Substitutions in a minibinder against a bacterial nucleotidyltransferase domain

The site on this bacterial polymerase beta nucleotidyltransferase domain-containing protein mixes two kinds of chemistry. Leucine, proline and valine side chains offer nonpolar surface to cover, but they lie among charged and hydroxyl groups that are costly to take out of water without a partner. A binder, here a helical protein of 72 residues, has to accommodate both.

Target sequence: MNKKIKENLYHLIKERVVSGYDPRAIYIFGSFARGEETEMSDIDILIEKETDQKLPLRSSYVRSLLRGIAYPLDILVYTSKEINEKKNDQYSVVYNALVGGIKIYERQQSESSKE

Starting design: SLYPLLEAMRARLGSSDRDELLLGYIELIVEAVMDGDDDYETYIEGAILDFPNSPTWKVFHKKAMKYIKENQ

Predicted structure:
Amino acid sequence: MNKKIKENLYHLIKERVVSGYDPRAIYIFGSFARGEETEMSDIDILIEKETDQKLPLRSSYVRSLLRGIAYPLDILVYTSKEINEKKNDQYSVVYNALVGGIKIYERQQSESSKE
Amino acid sequence: SLYPLLEAMRARLGSSDRDELLLGYIELIVEAVMDGDDDYETYIEGAILDFPNSPTWKVFHKKAMKYIKENQ
């Protein structure tokens, strides 16, 4: 994929997810992050967000925010605790996202964050 | 009931991130159907979008829909 087109795609994902979900962080990982994507590749997205929702409801909501993106999306949303539990498991998607992924958004650490 | 089917799906699925997500959908669907809660249709739609090519999803979906149809 053209580098400029891919940068615009990441910007669009960031804008919609930040605006609609207010996550802590967004990672692109897998083949897209490694520059190995094909026309058949999914976009692998990991989102860090504090929430009490069950796992499927989180990903379904984010998917609704990203309606119209032409690529298939694989979306997982984990809390900070869940990420910490999985980050050292080399077989987890969390490990893949943290070690080889691209962090396209991270919430600024300040007292103005909603606590 | 659908609870034996849920247990069969738990035994079939591993512990990968994708398996946890699929099991989460299956749990929500079984709980909703058994409680008489029409929200199960929304959960089925989500699972179809997230797992369009999953053999495990297709097996569960077919059996769950048969149960639902037979029990109105």

All structures here are predictions, and every effect on binding is computed from them rather than measured. Substitutions are always in the binder, and each trial is built on and compared with the working design, the best so far.

Trial 1. With L28Q and Y43G, the modelled interface deteriorates sharply. Binder Leu28, on helix 2, had rested against target Lys54, Pro56 and Leu57, while Tyr43, on helix 3, also covered Leu57. The variant cannot be placed reliably. A polar amide and a missing ring probably leave this patch poorly covered, though their effects cannot be separated.

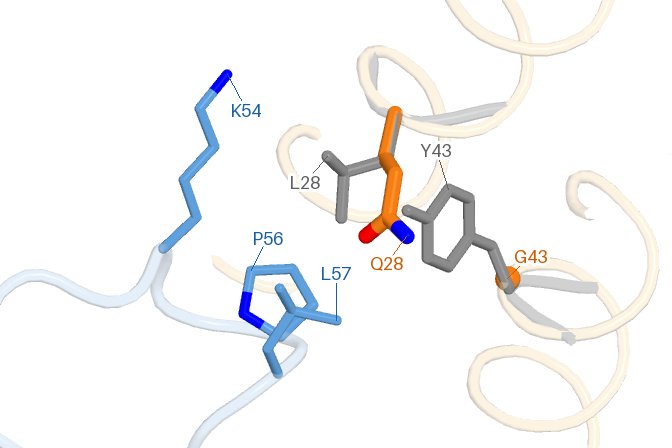
L28Q and Y43G on the earlier pose near target Lys54, Pro56 and Leu57, with old side chains gray, new ones orange and target residues blue. Dashes in these pictures mark polar contacts in a single prediction; the discussion ignores those that don't recur across predictions.

Trial 2. G24Q and D39K bring a large deterioration, leaving no dependable binding geometry. Binder Gly24, on helix 2, had only grazed target Pro56, and Asp39, on helix 3, had no lasting partner. Glutamine may crowd a close approach, but the charge reversal could also matter.

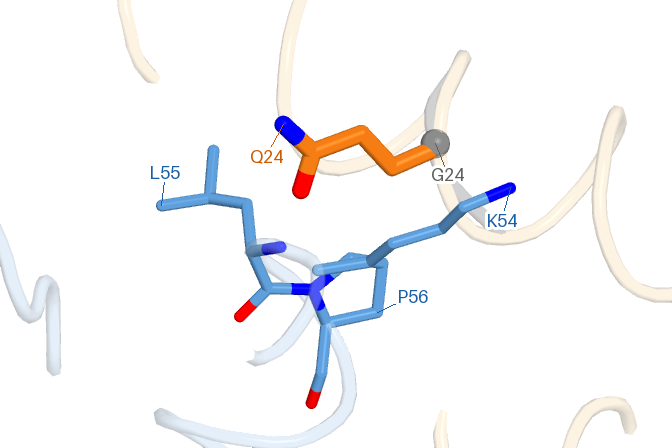
G24Q on the earlier pose, beside target Lys54, Leu55 and Pro56.

Trial 3. R12S improves the modelled interface. Neither arginine nor serine at this helix 1 position makes steady contact with the target, so the contacts do not explain the gain. The working design now carries Ser12.

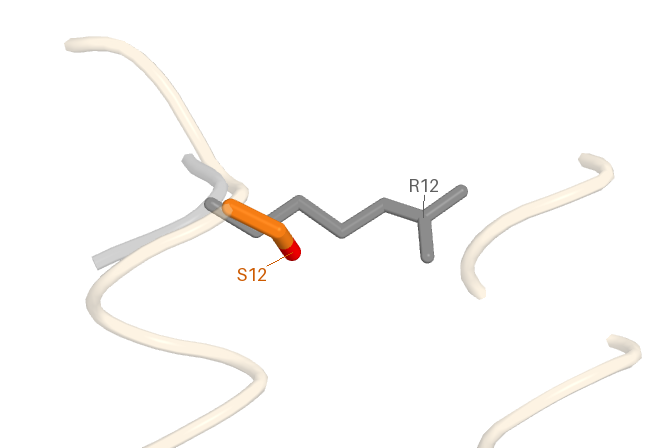
R12S, with no target residue near enough to draw.

Trial 4. Under L28W, the modelled interface deteriorates greatly. Leucine's fit against target Lys54, Pro56 and Leu57 gives way to an uncertain placement of the binder. Tryptophan is also hydrophobic, so its size or shape is the likely difficulty.

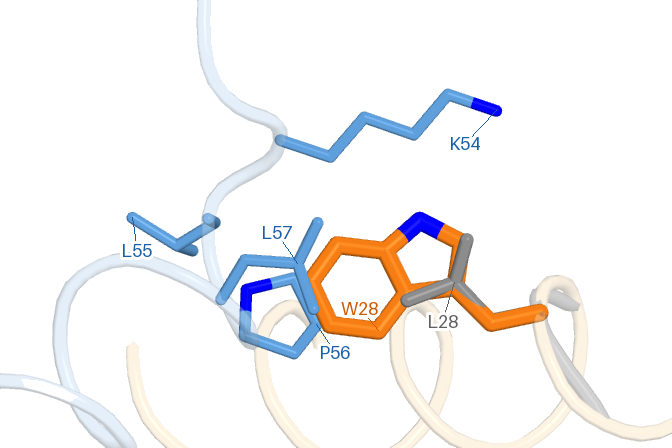
L28W on the earlier pose, with target Lys54, Leu55, Pro56 and Leu57.

Trial 5. Combining E20W with L28W makes the modelled interface deteriorate severely, with no trustworthy complex. Binder Glu20, on helix 2, had formed a salt bridge with target Lys86, which tryptophan cannot do. Since L28W is damaging alone, this says little about position 20.

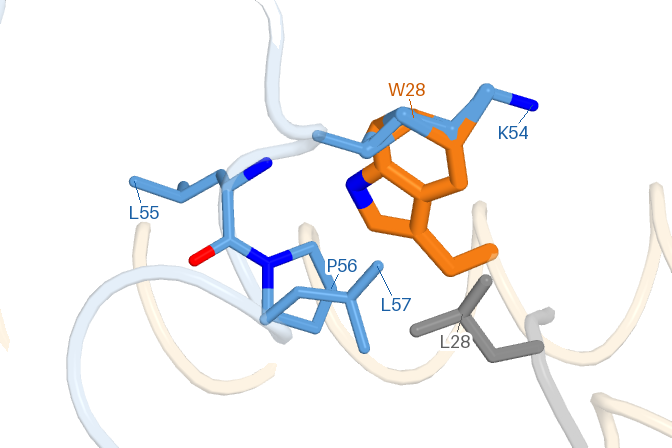
L28W among target Lys54, Leu55, Pro56 and Leu57.

Trial 6. With Y25H and K69E, the modelled interface improves. On binder helix 2, histidine keeps tyrosine's contact with target Pro56 but not its hydrogen bond to Ser60, and binder Leu28 slips off target Lys54. Position 69, on helix 4, has no steady partner before or after. These contacts do not account for the gain, though the hydrogen bond appears dispensable. Both substitutions enter the working design.

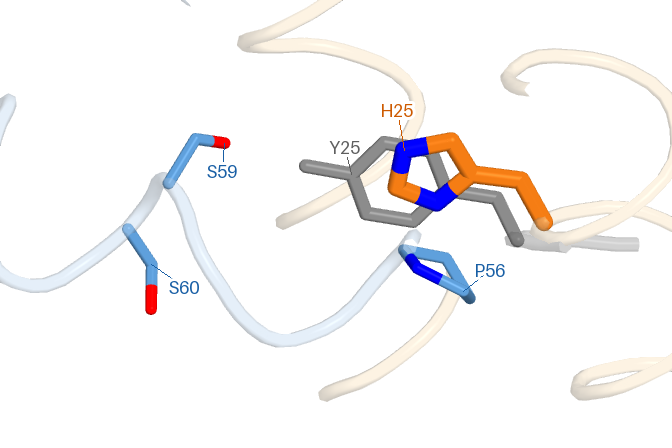
Y25H near target Pro56, Ser59 and Ser60.

Trial 7. D17Y and H25F cause a steep deterioration, and the binder's position becomes unreliable. Its Asp17, on helix 2, had nestled against target Leu76, Tyr78 and Val93, hydrogen bonding to Tyr78 and the Val93 backbone and pairing with Lys86. A bulky, neutral tyrosine is unlikely to reproduce that network. Phenylalanine's effect in place of binder His25, against target Pro56, is not isolated.

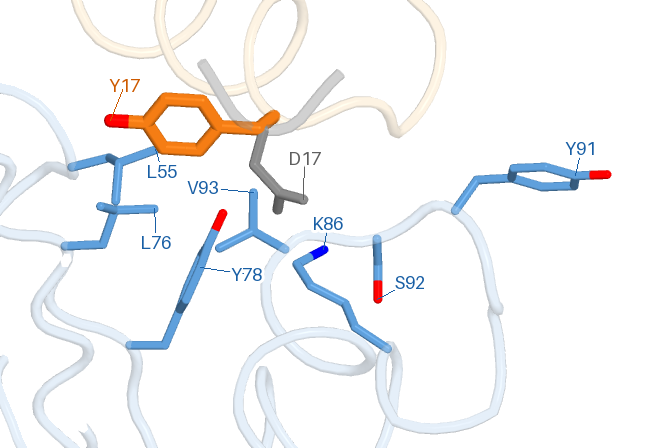
D17Y with target Leu76, Tyr78, Lys86 and Val93.

Trial 8. S12R and H25W together improve the modelled interface. Where binder His25 reached only target Pro56, tryptophan spreads across Pro56, Leu57 and Ser60. The broader ring is the likelier cause, since the restored Arg12 still has no steady target contact, but it is not tested alone. The working design takes both.

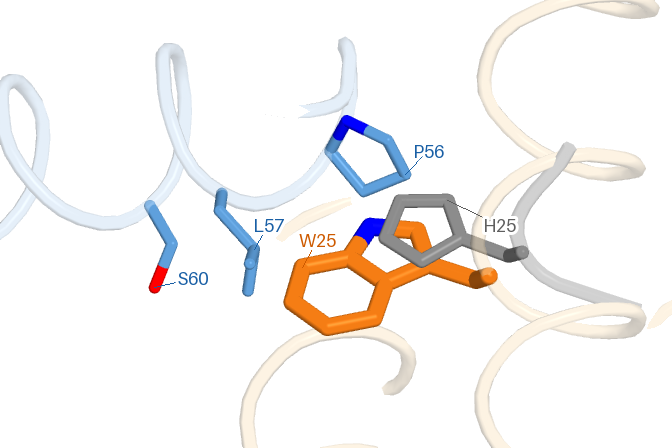
H25W against target Pro56, Leu57 and Ser60.

Trial 9. After L28Q and L49Y, the modelled interface deteriorates heavily. Binder Leu28 had covered target Lys54, Pro56 and Leu57, and Leu49, on helix 3, had leaned against Arg63. No credible arrangement replaces these contacts. Each substitution puts a polar group where leucine offered only hydrocarbon, and either could be responsible.

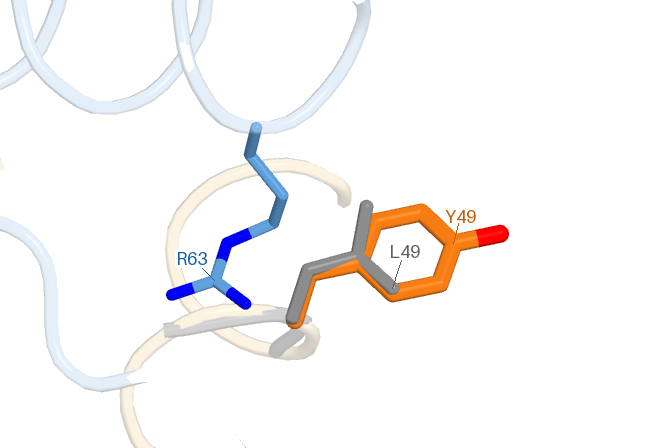
L49Y on the earlier pose, beside target Arg63.

Trial 10. L21P produces a large deterioration. Binder Leu21 had touched target Leu55, Pro56 and Leu76, and proline gives up Pro56. Binder Asp17 also loses target Tyr78, and Leu28 loses Pro56. New contacts, from binder Arg18 to target Asp44 and from Glu20 to Leu55 and Tyr78, do not compensate. Proline lacks a backbone NH and probably distorts helix 2.

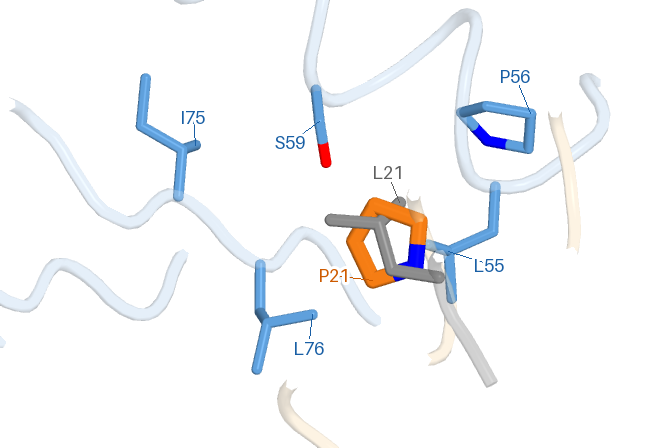
L21P with target Leu55, Pro56 and Leu76.

Trial 11. With L49Y alone, the modelled interface deteriorates markedly. Tyrosine fails to keep leucine's contact with target Arg63. Binder Arg18 also loses its salt bridge to target Asp74, Leu21 leaves Leu76, and Trp25 leaves Ser60. Such scattered losses suggest that the larger ring disturbs how the whole binder sits.

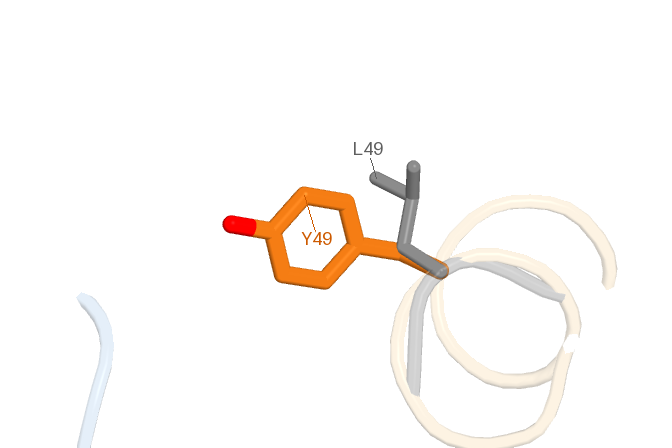
L49Y, with the old binder overlaid on the new pose and no target residue near enough to draw.

Trial 12. D17N and E31D lead to a major deterioration. Binder Asn17 keeps only a contact with target Val93, without aspartate's hydrogen bonds, and Asp31, on helix 2, drops glutamate's salt bridge to target Lys54. Binder Glu20 picks up target Tyr78, but Leu21 loses Leu76 and Leu49 loses Arg63. Charge may matter at 17 and reach at 31, though neither is isolated.

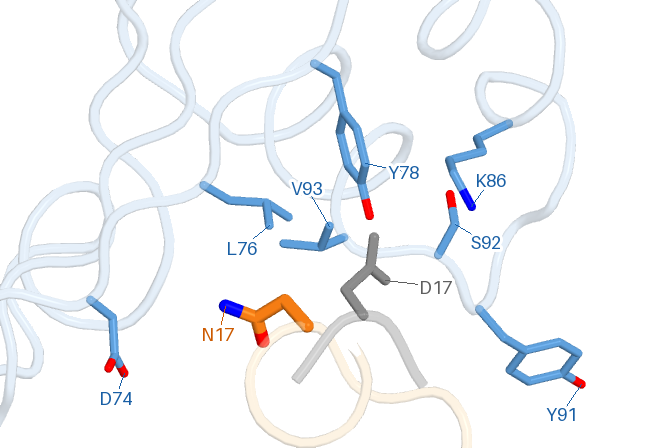
D17N near target Leu76, Tyr78 and Val93.

Trial 13. Given D17E and D50N, the modelled interface deteriorates sharply. Binder Glu17 retains the charge yet touches only target Val93, suggesting that length matters too. On helix 3, Asn50 loses aspartate's hydrogen bond to target Ser59 and salt bridge to Arg63. Target Asp74, Leu76 and Ser60 also lose binder partners, despite new contacts from binder Glu20 to target Tyr78 and Glu27 to Lys54. Either substitution could drive this.

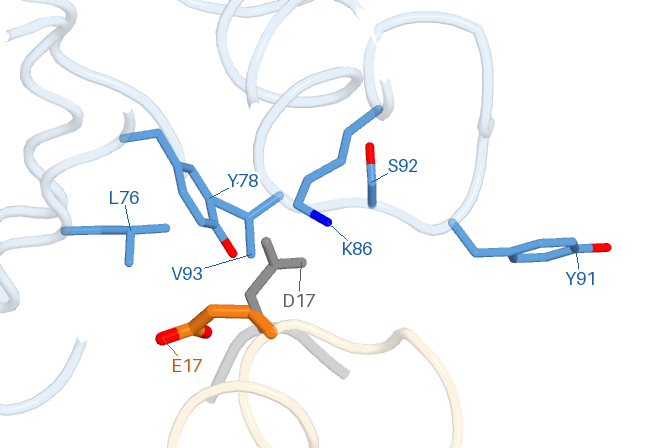
D17E near target Leu76, Tyr78 and Val93.

Trial 14. D17I with L49W deteriorates the modelled interface greatly. The binder shifts, with its Ile17 meeting target Phe29, Asp44, Asp74, Leu76 and Val93 but making none of aspartate's hydrogen bonds. Binder Trp49, like tyrosine earlier, misses target Arg63. Binder Glu20 trades target Lys86 for Tyr78, Arg18 loses Asp74, and Leu21 loses Pro56. Wider contact at 17 does not rescue the pair.

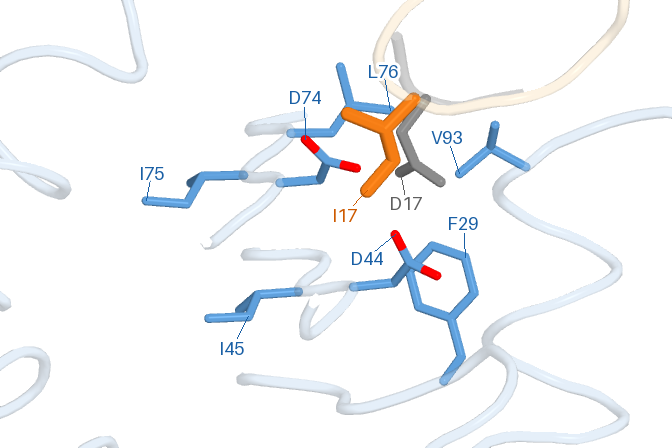
D17I near target Phe29, Asp44, Asp74, Leu76 and Val93, with the old binder overlaid on the new pose.

Trial 15. W25I brings a severe deterioration. Binder Trp25 had spanned target Pro56, Leu57 and Ser60, and with isoleucine no convincing complex emerges. Since tyrosine and histidine also work here, the position seems to need a flat ring more than simple hydrophobicity.

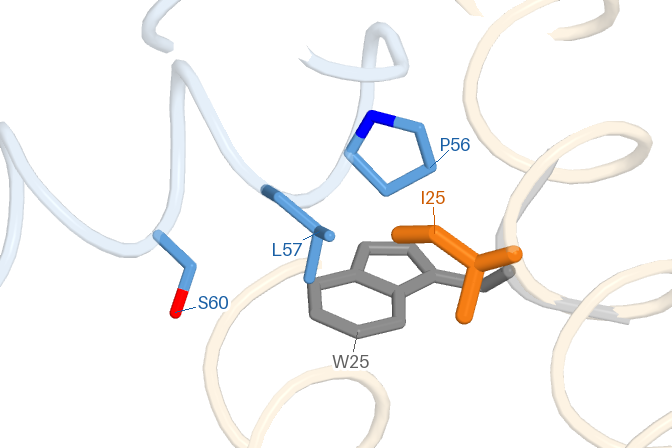
W25I on the earlier pose, with target Pro56, Leu57 and Ser60.

Trial 16. With G24E and I26M, the modelled interface deteriorates. Binder Glu24 contacts target Leu55 and Pro56, where glycine merely brushed Pro56, while neighboring position 26 stays out of steady contact. A carboxylate against nonpolar surface is a plausible cost, though methionine may contribute.

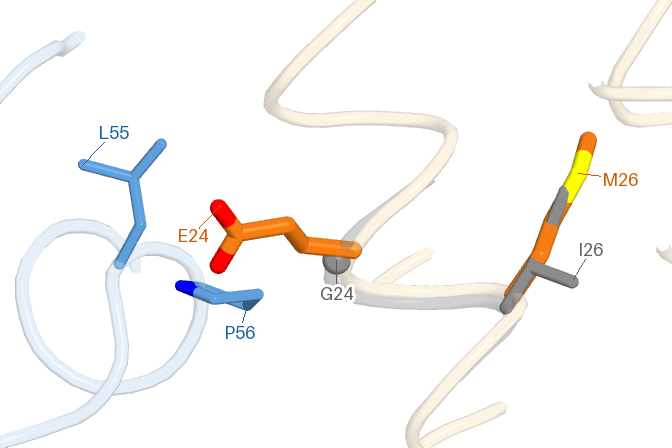
G24E beside target Leu55 and Pro56.

Trial 17. D17Q and L28K make the modelled interface deteriorate drastically, leaving the binder's placement unresolved. Glutamine replaces the short carboxylate that hydrogen bonded to target Tyr78 and Val93. Lysine puts a positive charge near target Lys54, where leucine had also covered Pro56 and Leu57. Either could be disruptive.

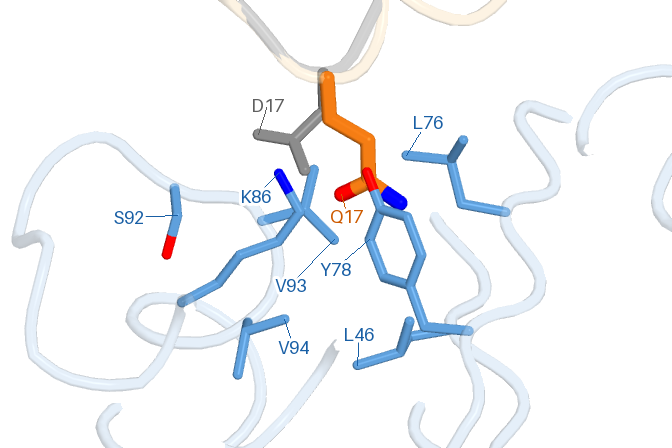
D17Q on the earlier pose, near target Leu76, Tyr78 and Val93.

The best design comes from trial 8. It differs from the start by Y25W and K69E, and its modelled interface is confidently placed and greatly improved.

Final design: SLYPLLEAMRARLGSSDRDELLLGWIELIVEAVMDGDDDYETYIEGAILDFPNSPTWKVFHKKAMKYIEENQ

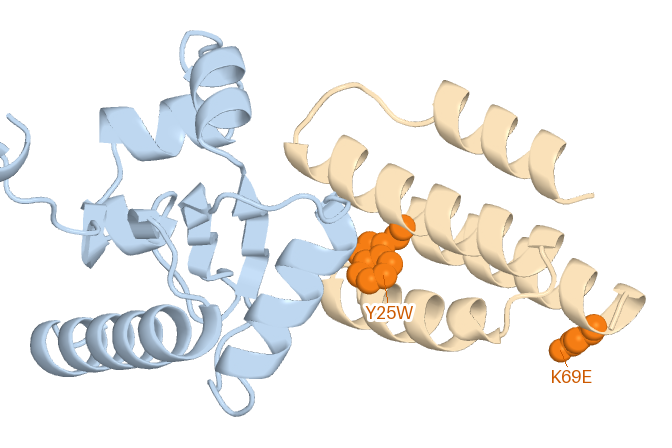
The final complex, with the target pale blue, the binder pale orange and side chains that differ from the start as orange spheres.

The predictions favor a binder whose helix 2 covers target Leu55, Pro56, Leu57 and Leu76, with leucines at 21 and 28 and an aromatic ring at 25, tryptophan in the best design. Helix 3 adds Tyr43 against target Leu57 and Leu49 against Arg63. Around this core, binder Asp17 hydrogen bonds to target Tyr78 and the Val93 backbone, while binder Arg18, Glu20, Glu31 and Asp50 pair with target Asp74, Lys86, Lys54 and Arg63, respectively.

Single substitutions argue against proline at 21, isoleucine at 25, tryptophan at 28 and tyrosine at 49. Less certainly, because the evidence comes from paired substitutions, the predictions favor keeping aspartate at 17, glycine at 24 and the charged partners intact, and avoiding polar side chains at 28.